An antibody Fv against a Tannerella ATP synthase delta/epsilon domain

The binder covered a mostly beta-stranded surface made up of the target's first two strands, the loop between them, a more distant arginine-bearing strand and the C-terminus. The target was the ATP synthase F1 complex delta/epsilon subunit N-terminal domain-containing protein from Tannerella. All complexes were modeled, so both the contacts and the binding outcomes are predictions rather than measurements.

Target sequence: MLKIRMISPSGIVYQGECSRIVFPGEVGRFEVLPKHAPIISSLVEGEIECYVASGGEARRIAIRSGFVEVKADRITACVEI

Starting Fv: VH: QVQLVQSGAEVKKPGSSVKVSCKASGGSFSTMNISWVRQAPGQGLEWMGWILVVFDETNYAQKFQGRVIITADESSNTAYMELNSLKSEDTAVYYCAKQPQYYPYMPGMSPEDLIEIWGQGTMVTVSS VL: DIVLTQTPLSLPVSLGDQASISCRSSQSVDPRNLNDLFHWYLQKPGQSPKLLIYKISNRASGVPDRFSGSGSGTDFTLKISRVEAEDLGVYFCSQVVILKSITFGAGTKLELK

The two are predicted to dock like this:
């Protein structure tokens, strides 16, 4: 499971586990699964698709911009909603 | 339905330590935020600290910094609070509580995430 | 550190009375900060505290509508329109800064005259 903390200036957007997550990167959407290589990326306007339960529906979070760091199955995202 | 069951009452001597357990059943322990709160006889509630289980992340109230250690064991769904260098003033009922987690920008959160649950309390008596 | 000042500390009532409990915070509760929350708890004798009102004015599940919470900024009030025997106990206000701190007021004991 991936461990994610997603924050904004107004507070915590989500913190917990997810089985996979999709980010709207500058050069296209990208998916993060467990054991993903380290990455830092800026995010553009779009939706983050967070799969909290394996095999469940995505939880969709609309953002205006942001950035994300992925390292050792930990994800830190700072977003503007 | 989430329940928190704490270990039994303890009698301790000054200078010793106590470790109280808080076992969760129901819900997803890994996503819980567990706080520890104590209440001396006839007194109010005093927050000691919390653990966010998913990150093994803790924060302690200033009064207890250096004396309290809060941990979690995901394999047994159990949180622990250890208080060191006990004094008679530490005589109290110690509660664990699952804090609600509010994520207004994230749809479809489980009803259990929004509910606050308290353990039954553990009496710790410190006397010589 | 946040300080919550509850008044009164003791509130003697007769059954059927209206009761009002005040709580003042040293740190304003900002409605735009979703991680800065204000709650009320009831602790009946021999029991764990139970959440009564969350986020200033929302009744927790199973809480009768005779309980209402209100307030903004630094000043908050819990009202009971008609006190019943099951309402007796100690009421605590609380301010929660998520991932930082939890503060409780000293408590208000609601008791029979």
């Amino acid at each position: 499971m991936l461990k994610i903390r997603m924050i904004s200036p107004s507070g915590i957007v989500y913190q917990g586990e997810c089985s996979r997550i999709v980010f709207p990167g500058e050069v296209g959407r990208f998916e993060v699964l467990p054991k993903h290589a380290p990455i830092i990326s800026s995010l553009v306007e779009g939706e983050i698709e967070c799969y909290v339960a394996s095999g469940g529906e995505a939880r969709r979070i609309a953002i205006r911009s942001g950035f994300v760091e992925v390292k050792a199955d930990r994800i830190t995202a700072c977003v503007e909603i | 339905q989430v329940q928190l069951v704490q270990s039994g009452a303890e009698v301790k001597k000054p200078g010793s330590s106590v470790k109280v357990s808080c076992k969760a059943s129901g819900g997803s322990f890994s996503t819980m935020n567990i706080s520890w709160v104590r209440q001396a006889p006839g007194q109010g509630l005093e927050w000691m600290g919390w653990i966010l289980v998913v990150f093994d992340e803790t924060n302690y109230a200033q009064k207890f910094q250096g004396r309290v250690i809060i941990t979690a064991d995901e394999s047994s769904n159990t949180a622990y609070m250890e208080l060191n260098s006990l004094k008679s003033e530490d005589t109290a009922v110690y509660y664990c509580a699952k804090q609600p987690q509010y994520y207004p920008y994230m749809p479809g959160m489980s009803p259990e995430d929004l509910i606050e649950i308290w353990g039954q309390g553990t009496m710790v008596t410190v006397s010589s | 550190d946040i300080v919550l000042t509850q008044t009164p500390l003791s509130l003697p009532v007769s059954l059927g009375d209206q009761a009002s409990i005040s709580c003042r915070s040293s740190q304003s509760v900002d409605p735009r900060n979703l991680n800065d929350l204000f709650h009320w708890y009831l602790q009946k004798p021999g029991q764990s505290p139970k959440l009564l009102i969350y986020k200033i004015s929302n009744r927790a599940s199973g809480v009768p509508d005779r309980f209402s919470g209100s307030g903004s900024g630094t000043d908050f009030t819990l009202k009971i329109s008609r006190v019943e025997a099951e309402d007796l106990g100690v009421y605590f206000c609380s301010q929660v800064v998520i991932l930082k701190s939890i503060t409780f007021g000293a408590g208000t004991k609601l008791e029979l005259k």

Numbering runs sequentially along each chain, without an antibody scheme. Binder residues are labeled heavy or light, and all others belong to the target.

At the start, CDR-H2 lay against Lys3 to Arg5, CDR-H3 reached from Val13 and Tyr14 across to Arg59 and Ile61, and the light chain covered Ser10 to Ile12. This design was the initial reference, and a mutant replaced the reference only when predicted to improve on it.

The first mutant combined heavy Tyr105→Met and heavy Pro107→Thr in CDR-H3. The tyrosine had hydrogen-bonded to Ser10 and rested on Val13 and Ile81, while the proline only grazed Arg59 and Arg60. Predicted affinity rose, and both changes were carried forward. Heavy Met105 settled on Ile61, and heavy Thr107 formed a backbone-to-backbone hydrogen bond with Arg60. Proline lacks an amide hydrogen, so replacing it may have allowed this pairing, although the two changes were not separated.

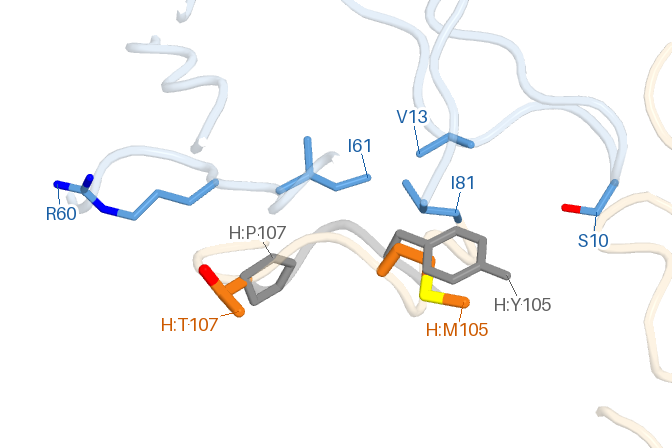
Heavy Tyr105→Met and heavy Pro107→Thr, with old side chains gray, new ones orange, and target Ser10, Val13, Arg60, Ile61 and Ile81 blue. Here and below, any dashes link polar atoms that lie close in one sampled model; the text counts only contacts that most of the models share.

Heavy Gly108→Pro came with heavy Asp113→Ser. The glycine had skimmed Glu57 to Arg59, and the aspartate had formed a salt bridge with Arg59. The pair was predicted to be harmless, and the reference stood. The salt bridge vanished, but the proline's backbone hydrogen-bonded to Arg59, perhaps in compensation.

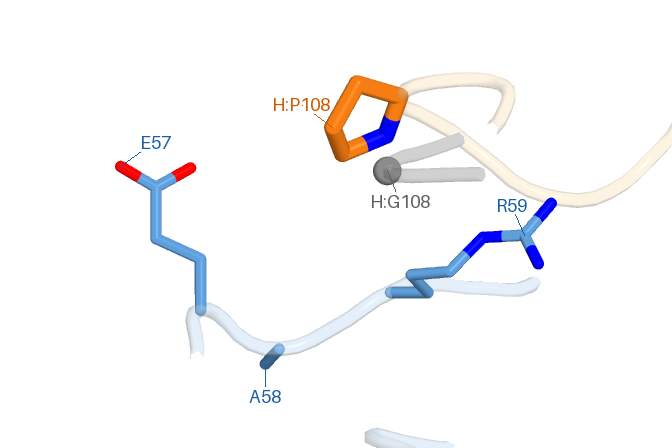
Heavy Gly108→Pro beside target Glu57, Ala58 and Arg59.

Next came heavy Val54→His in CDR-H2 and heavy Met109→Leu in CDR-H3. The valine had lain against Lys3 and Glu17, the methionine against Tyr14 and Arg59. The calculation disfavored this mutant. Histidine kept a backbone hydrogen bond to Lys3 but no longer packed against it, and leucine held only Arg59. Either change could have been responsible.

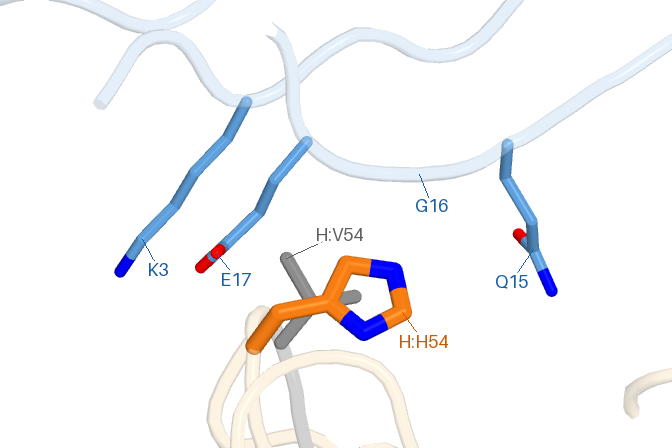
Heavy Val54→His near target Lys3, Gly16 and Glu17.

Light Arg32→Tyr altered a CDR-L1 residue that only brushed Ser10. Predicted affinity was essentially unchanged. The tyrosine was just as peripheral, which probably explained the indifference.

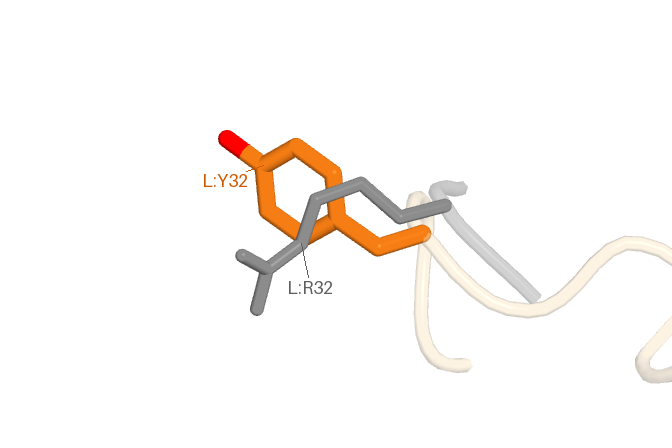
Light Arg32→Tyr, with no target residue near enough to draw.

Heavy Val54→Leu and heavy Met105→Pro replaced the valine on Lys3 and Glu17 and the methionine on Ile61. There was no clear predicted gain or loss. Leucine kept the valine's contacts and added Gly16, while proline touched Val13, Ile61 and Ile81. Both sites apparently accepted another nonpolar shape, without profiting from the extra contacts.

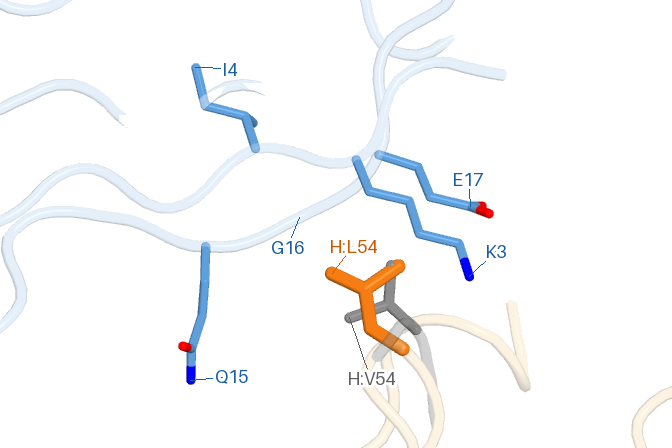
Heavy Val54→Leu with target Lys3, Gly16 and Glu17.

In CDR-L3, light Leu99→Gly removed a side chain that had rested on Ile12. The change was predicted to be harmless. Glycine made no lasting contact, suggesting that this packing contributed little.

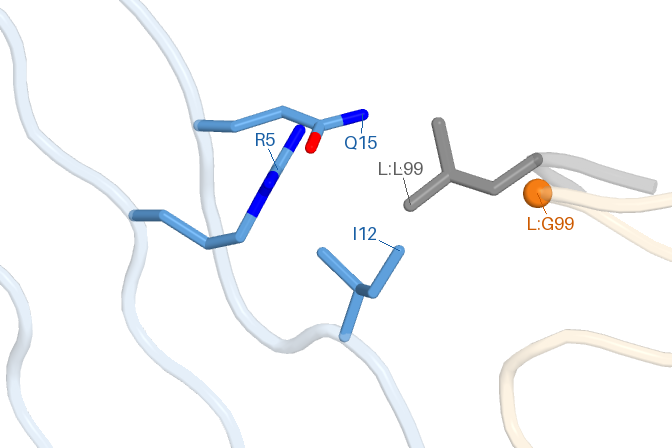
Light Leu99→Gly near target Arg5, Ile12 and Gln15.

Heavy Phe55→Ala and heavy Tyr103→Leu exchanged two aromatic residues. The CDR-H2 phenylalanine had covered Lys3, Ile4 and Arg5, and the CDR-H3 tyrosine had covered Val13, Tyr14 and Gln15. Predicted affinity fell sharply. The mutant could not be placed reliably on the target, so its contacts were unknown. Flat rings can cover exposed strands well, and at least one of these probably anchored the binder.

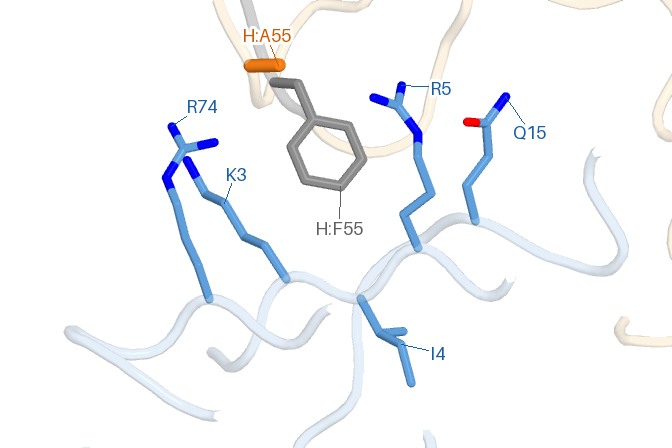
Heavy Phe55→Ala, overlaid on the reference pose, with target Lys3, Ile4 and Arg5.

Heavy Phe55→Asp was paired with heavy Met109→Val, replacing the ring on Lys3 to Arg5 and the methionine on Tyr14 and Arg59. The result was a large predicted loss. Aspartate hydrogen-bonded to Gln15 and formed a salt bridge with Arg74, while valine scarcely reached Arg59. The new polar contacts seemed a poor substitute for the packing lost at the two sites.

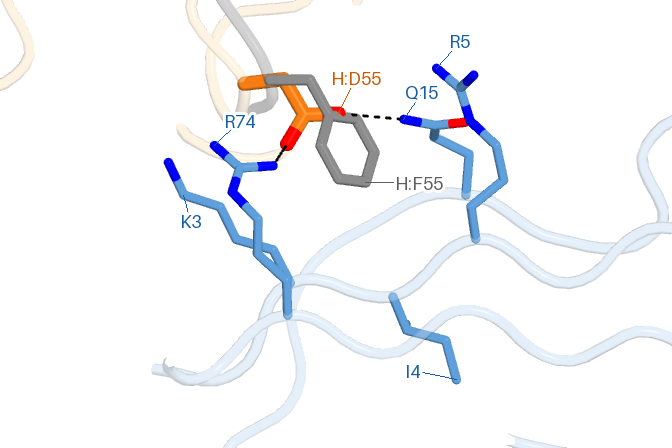
Heavy Phe55→Asp among target Lys3, Arg5, Gln15 and Arg74.

Heavy Met109→Tyr changed only the residue lying on Tyr14 and Arg59. It was predicted to destabilize the complex greatly. The new ring kept Arg59 but not Tyr14, and elsewhere light Leu34 lost its packing and backbone hydrogen bond with Ser10. The bulky ring may have shifted the whole Fv.

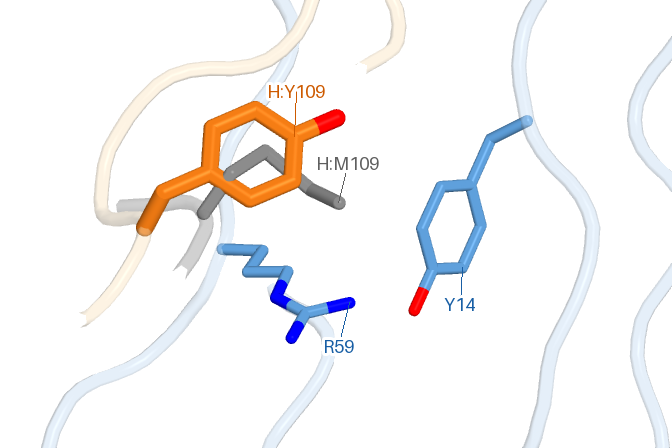
Heavy Met109→Tyr beside target Tyr14 and Arg59.

Another mutant carried heavy Ser30→Asp in CDR-H1 and heavy Val54→Gln. The serine had hydrogen-bonded to Glu17, which the valine touched along with Lys3. Together the changes were predicted to be harmful. Aspartate put a negative charge beside Glu17, glutamine stopped packing against Lys3, and heavy Phe55 slipped off Ile4 and Arg5. Repulsion and disturbed CDR-H2 packing were both plausible causes.

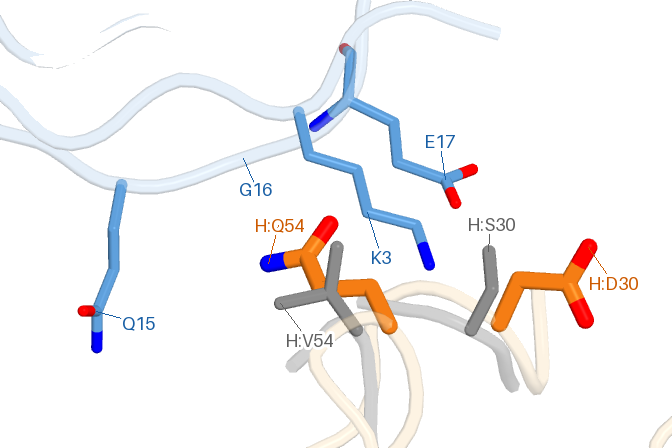
Heavy Val54→Gln and heavy Ser30→Asp around target Lys3, Gly16 and Glu17.

Heavy Glu57→Leu and light Asn35→Tyr replaced a salt-bridge partner of Arg5 and a hydrogen-bond partner of the Ile12 backbone, respectively. The calculation strongly disfavored the pair. Neither new side chain made more than glancing contact, and light Leu34 again let go of Ser10. One or both of the original polar contacts probably helped hold the binder in register.

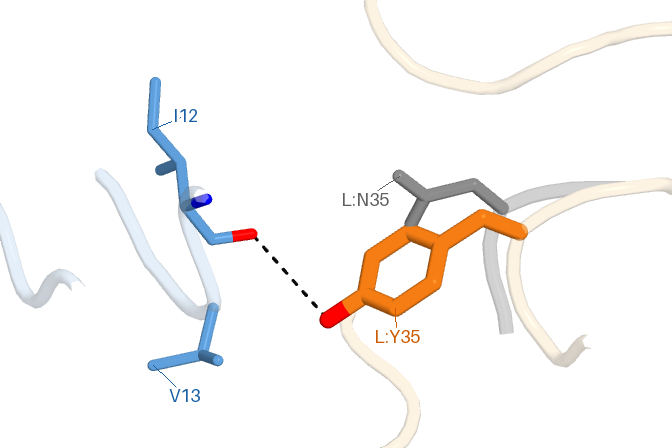
Light Asn35→Tyr by target Ile12 and Val13, with the old binder overlaid on the new pose.

Heavy Met109→Asn put a small polar residue where methionine had contacted Tyr14 and Arg59. Predicted affinity held about level, and methionine stayed. Asparagine gave up the packing but hydrogen-bonded to Arg59. Contact with Tyr14 from this position therefore seemed replaceable, making bulk the likelier problem with tyrosine.

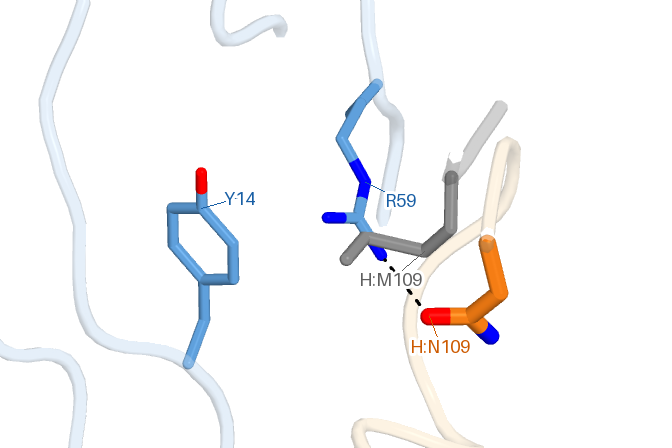
Heavy Met109→Asn with target Tyr14 and Arg59.

Heavy Leu52→Gly accompanied heavy Tyr103→Arg. The CDR-H2 leucine had touched Gln15, and the tyrosine had lain along Val13 to Gln15. This mutant was predicted to destabilize the complex. Glycine made no steady contact and arginine only grazed Val13 and Tyr14, so poorer coverage of that strand was the likely cost.

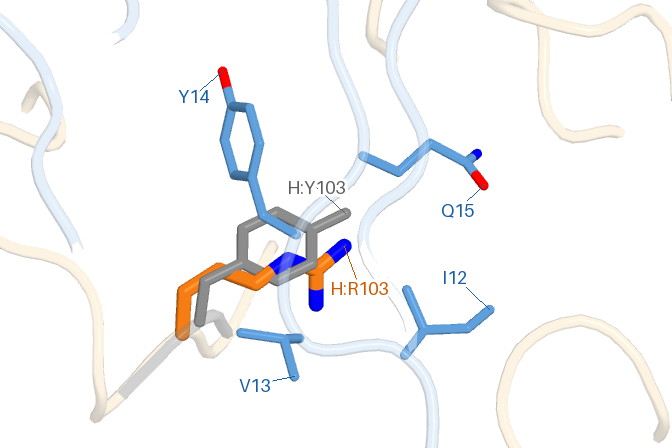
Heavy Tyr103→Arg along target Ile12 to Gln15.

Heavy Thr31→Asp in CDR-H1 was combined with heavy Pro100→Gly in CDR-H3. The threonine had leaned on Glu17, whereas the proline had no lasting target contact. The calculation favored this mutant, which became the reference. Heavy Asp31 hydrogen-bonded to the Glu17 backbone and formed a salt bridge with Arg59, a positive partner that the aspartate at heavy position 30 had lacked. That may explain the gain, although the glycine, still away from the target, could have helped by relaxing its loop.

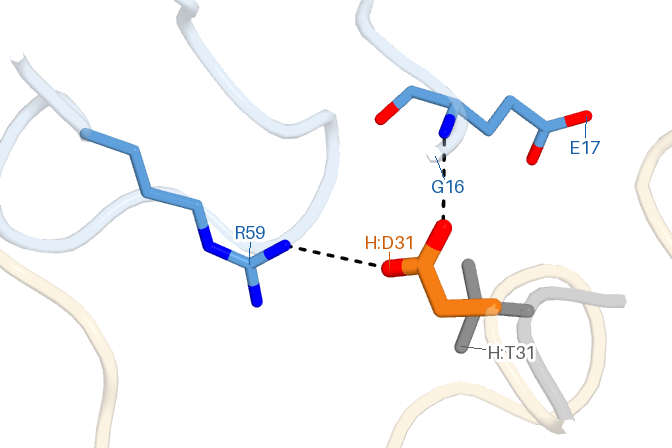
Heavy Thr31→Asp near target Gly16, Glu17 and Arg59.

Heavy Gly108→Arg added a long side chain where glycine had skimmed target Glu57, Ala58 and Arg59. Predicted affinity fell steeply. Arginine formed a salt bridge with target Glu57, while neighboring CDR-H3 residues lost packing against Ile61, Arg60 and Tyr14. The harmless mutant with proline here had lost the same packing, so the contacts alone did not explain the fall.

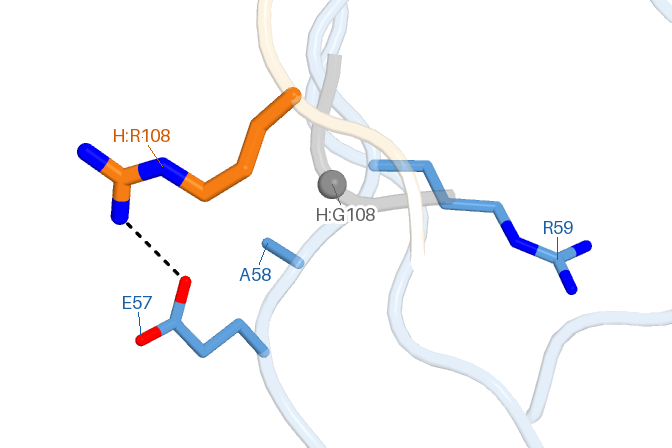
Heavy Gly108→Arg beside target Glu57, Ala58 and Arg59.

Heavy Phe55→Tyr added a hydroxyl to the ring covering Lys3, Ile4 and Arg5. It was predicted to be very harmful. Tyrosine hydrogen-bonded to the backbone of Ile4 and Arg5 and reached Arg74, but no longer packed against Ile4. Making room for the hydroxyl and stripping away its water may have cost more than the new bonds returned.

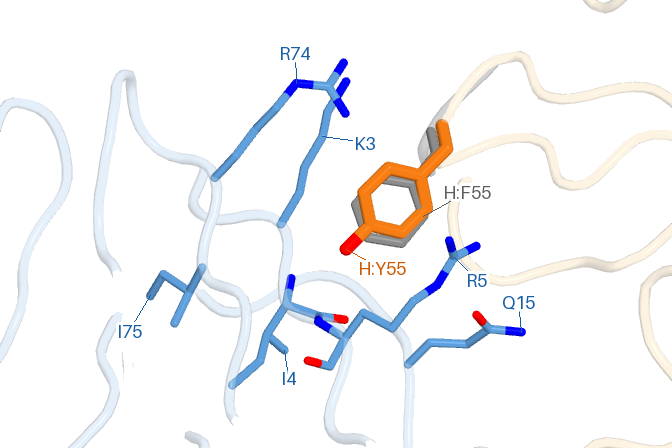
Heavy Phe55→Tyr among target Lys3, Ile4, Arg5 and Arg74.

Heavy Met105→Tyr restored the starting residue at a site where methionine now touched Ile61 and Ile81. The change was predicted to stabilize the complex and was kept. Tyrosine covered the same two isoleucines, perhaps more snugly, and heavy Tyr103 regained a hydrogen bond to the Gln15 backbone. This hinted that heavy Thr107 had driven the first mutant's gain, though the background had since changed.

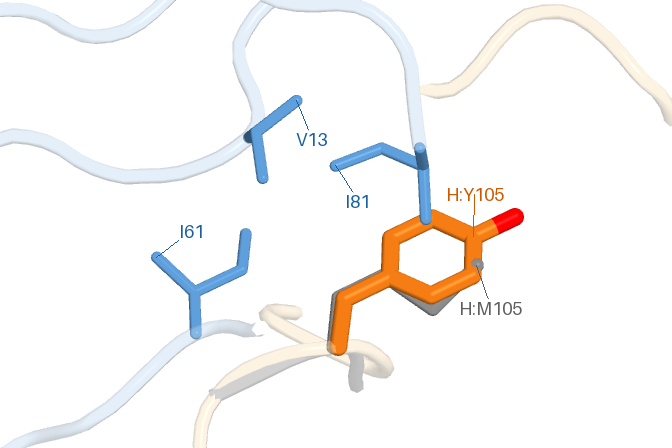
Heavy Met105→Tyr with target Val13, Ile61 and Ile81.

Heavy Tyr103→Glu was tried with light Arg32→Asn. The tyrosine had covered Val13 and Tyr14 and bonded to the Gln15 backbone, while the arginine had only brushed Ser10. A predicted loss followed. Glutamate hardly reached Ile12 and Val13, and asparagine remained marginal. The missing ring was the likelier cause, although it was not tested alone.

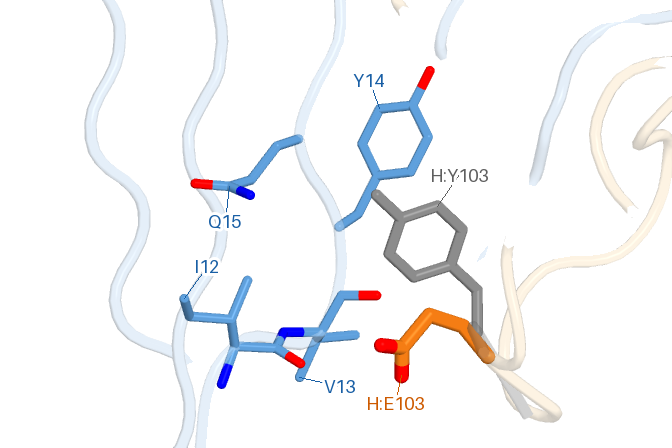
Heavy Tyr103→Glu along target Ile12 to Gln15.

The best design overall was the reference with heavy Tyr105 restored. It differed from the start by heavy Thr31→Asp, heavy Pro100→Gly and heavy Pro107→Thr. Its interface was modeled with confidence, and the calculation favored it over the start by a wide margin.

Final Fv: VH: QVQLVQSGAEVKKPGSSVKVSCKASGGSFSDMNISWVRQAPGQGLEWMGWILVVFDETNYAQKFQGRVIITADESSNTAYMELNSLKSEDTAVYYCAKQGQYYPYMTGMSPEDLIEIWGQGTMVTVSS VL: DIVLTQTPLSLPVSLGDQASISCRSSQSVDPRNLNDLFHWYLQKPGQSPKLLIYKISNRASGVPDRFSGSGSGTDFTLKISRVEAEDLGVYFCSQVVILKSITFGAGTKLELK

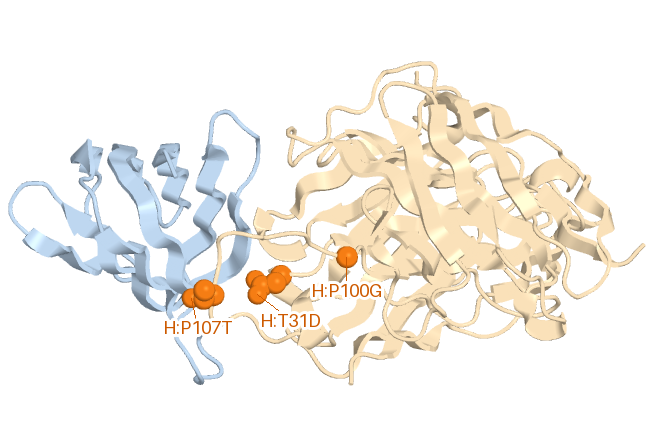
The whole final complex, with the target pale blue, the binder pale orange and the side chains that differ from the start as orange spheres.

The predictions favored a binder that laid aromatic and other nonpolar side chains across this target's strands. That meant phenylalanine at heavy 55 over Lys3 to Arg5, valine or leucine at heavy 54, tyrosine at heavy 103 over Val13 and Tyr14, and tyrosine at heavy 105 over Ile61 and Ile81. Heavy Met106 also sat in this core but was never varied. Around it, the favored designs paired heavy Thr107 with the Arg60 backbone, heavy Asp31 with Arg59, heavy Ser30 with Glu17, heavy Glu57 with Arg5 and light Asn35 with the Ile12 backbone, although each was tested only alongside another change. Light positions 32 and 99 appeared to matter little.

The clearest things to avoid, by these predictions, were tyrosine at heavy 55, arginine at heavy 108 and tyrosine at heavy 109, where methionine or asparagine served. Paired changes also argued against polar residues at heavy 54 and an acid at heavy 30. A new salt bridge or hydrogen bond did not by itself assure a predicted gain, and every favored mutant kept both heavy Phe55 and heavy Tyr103 against the target.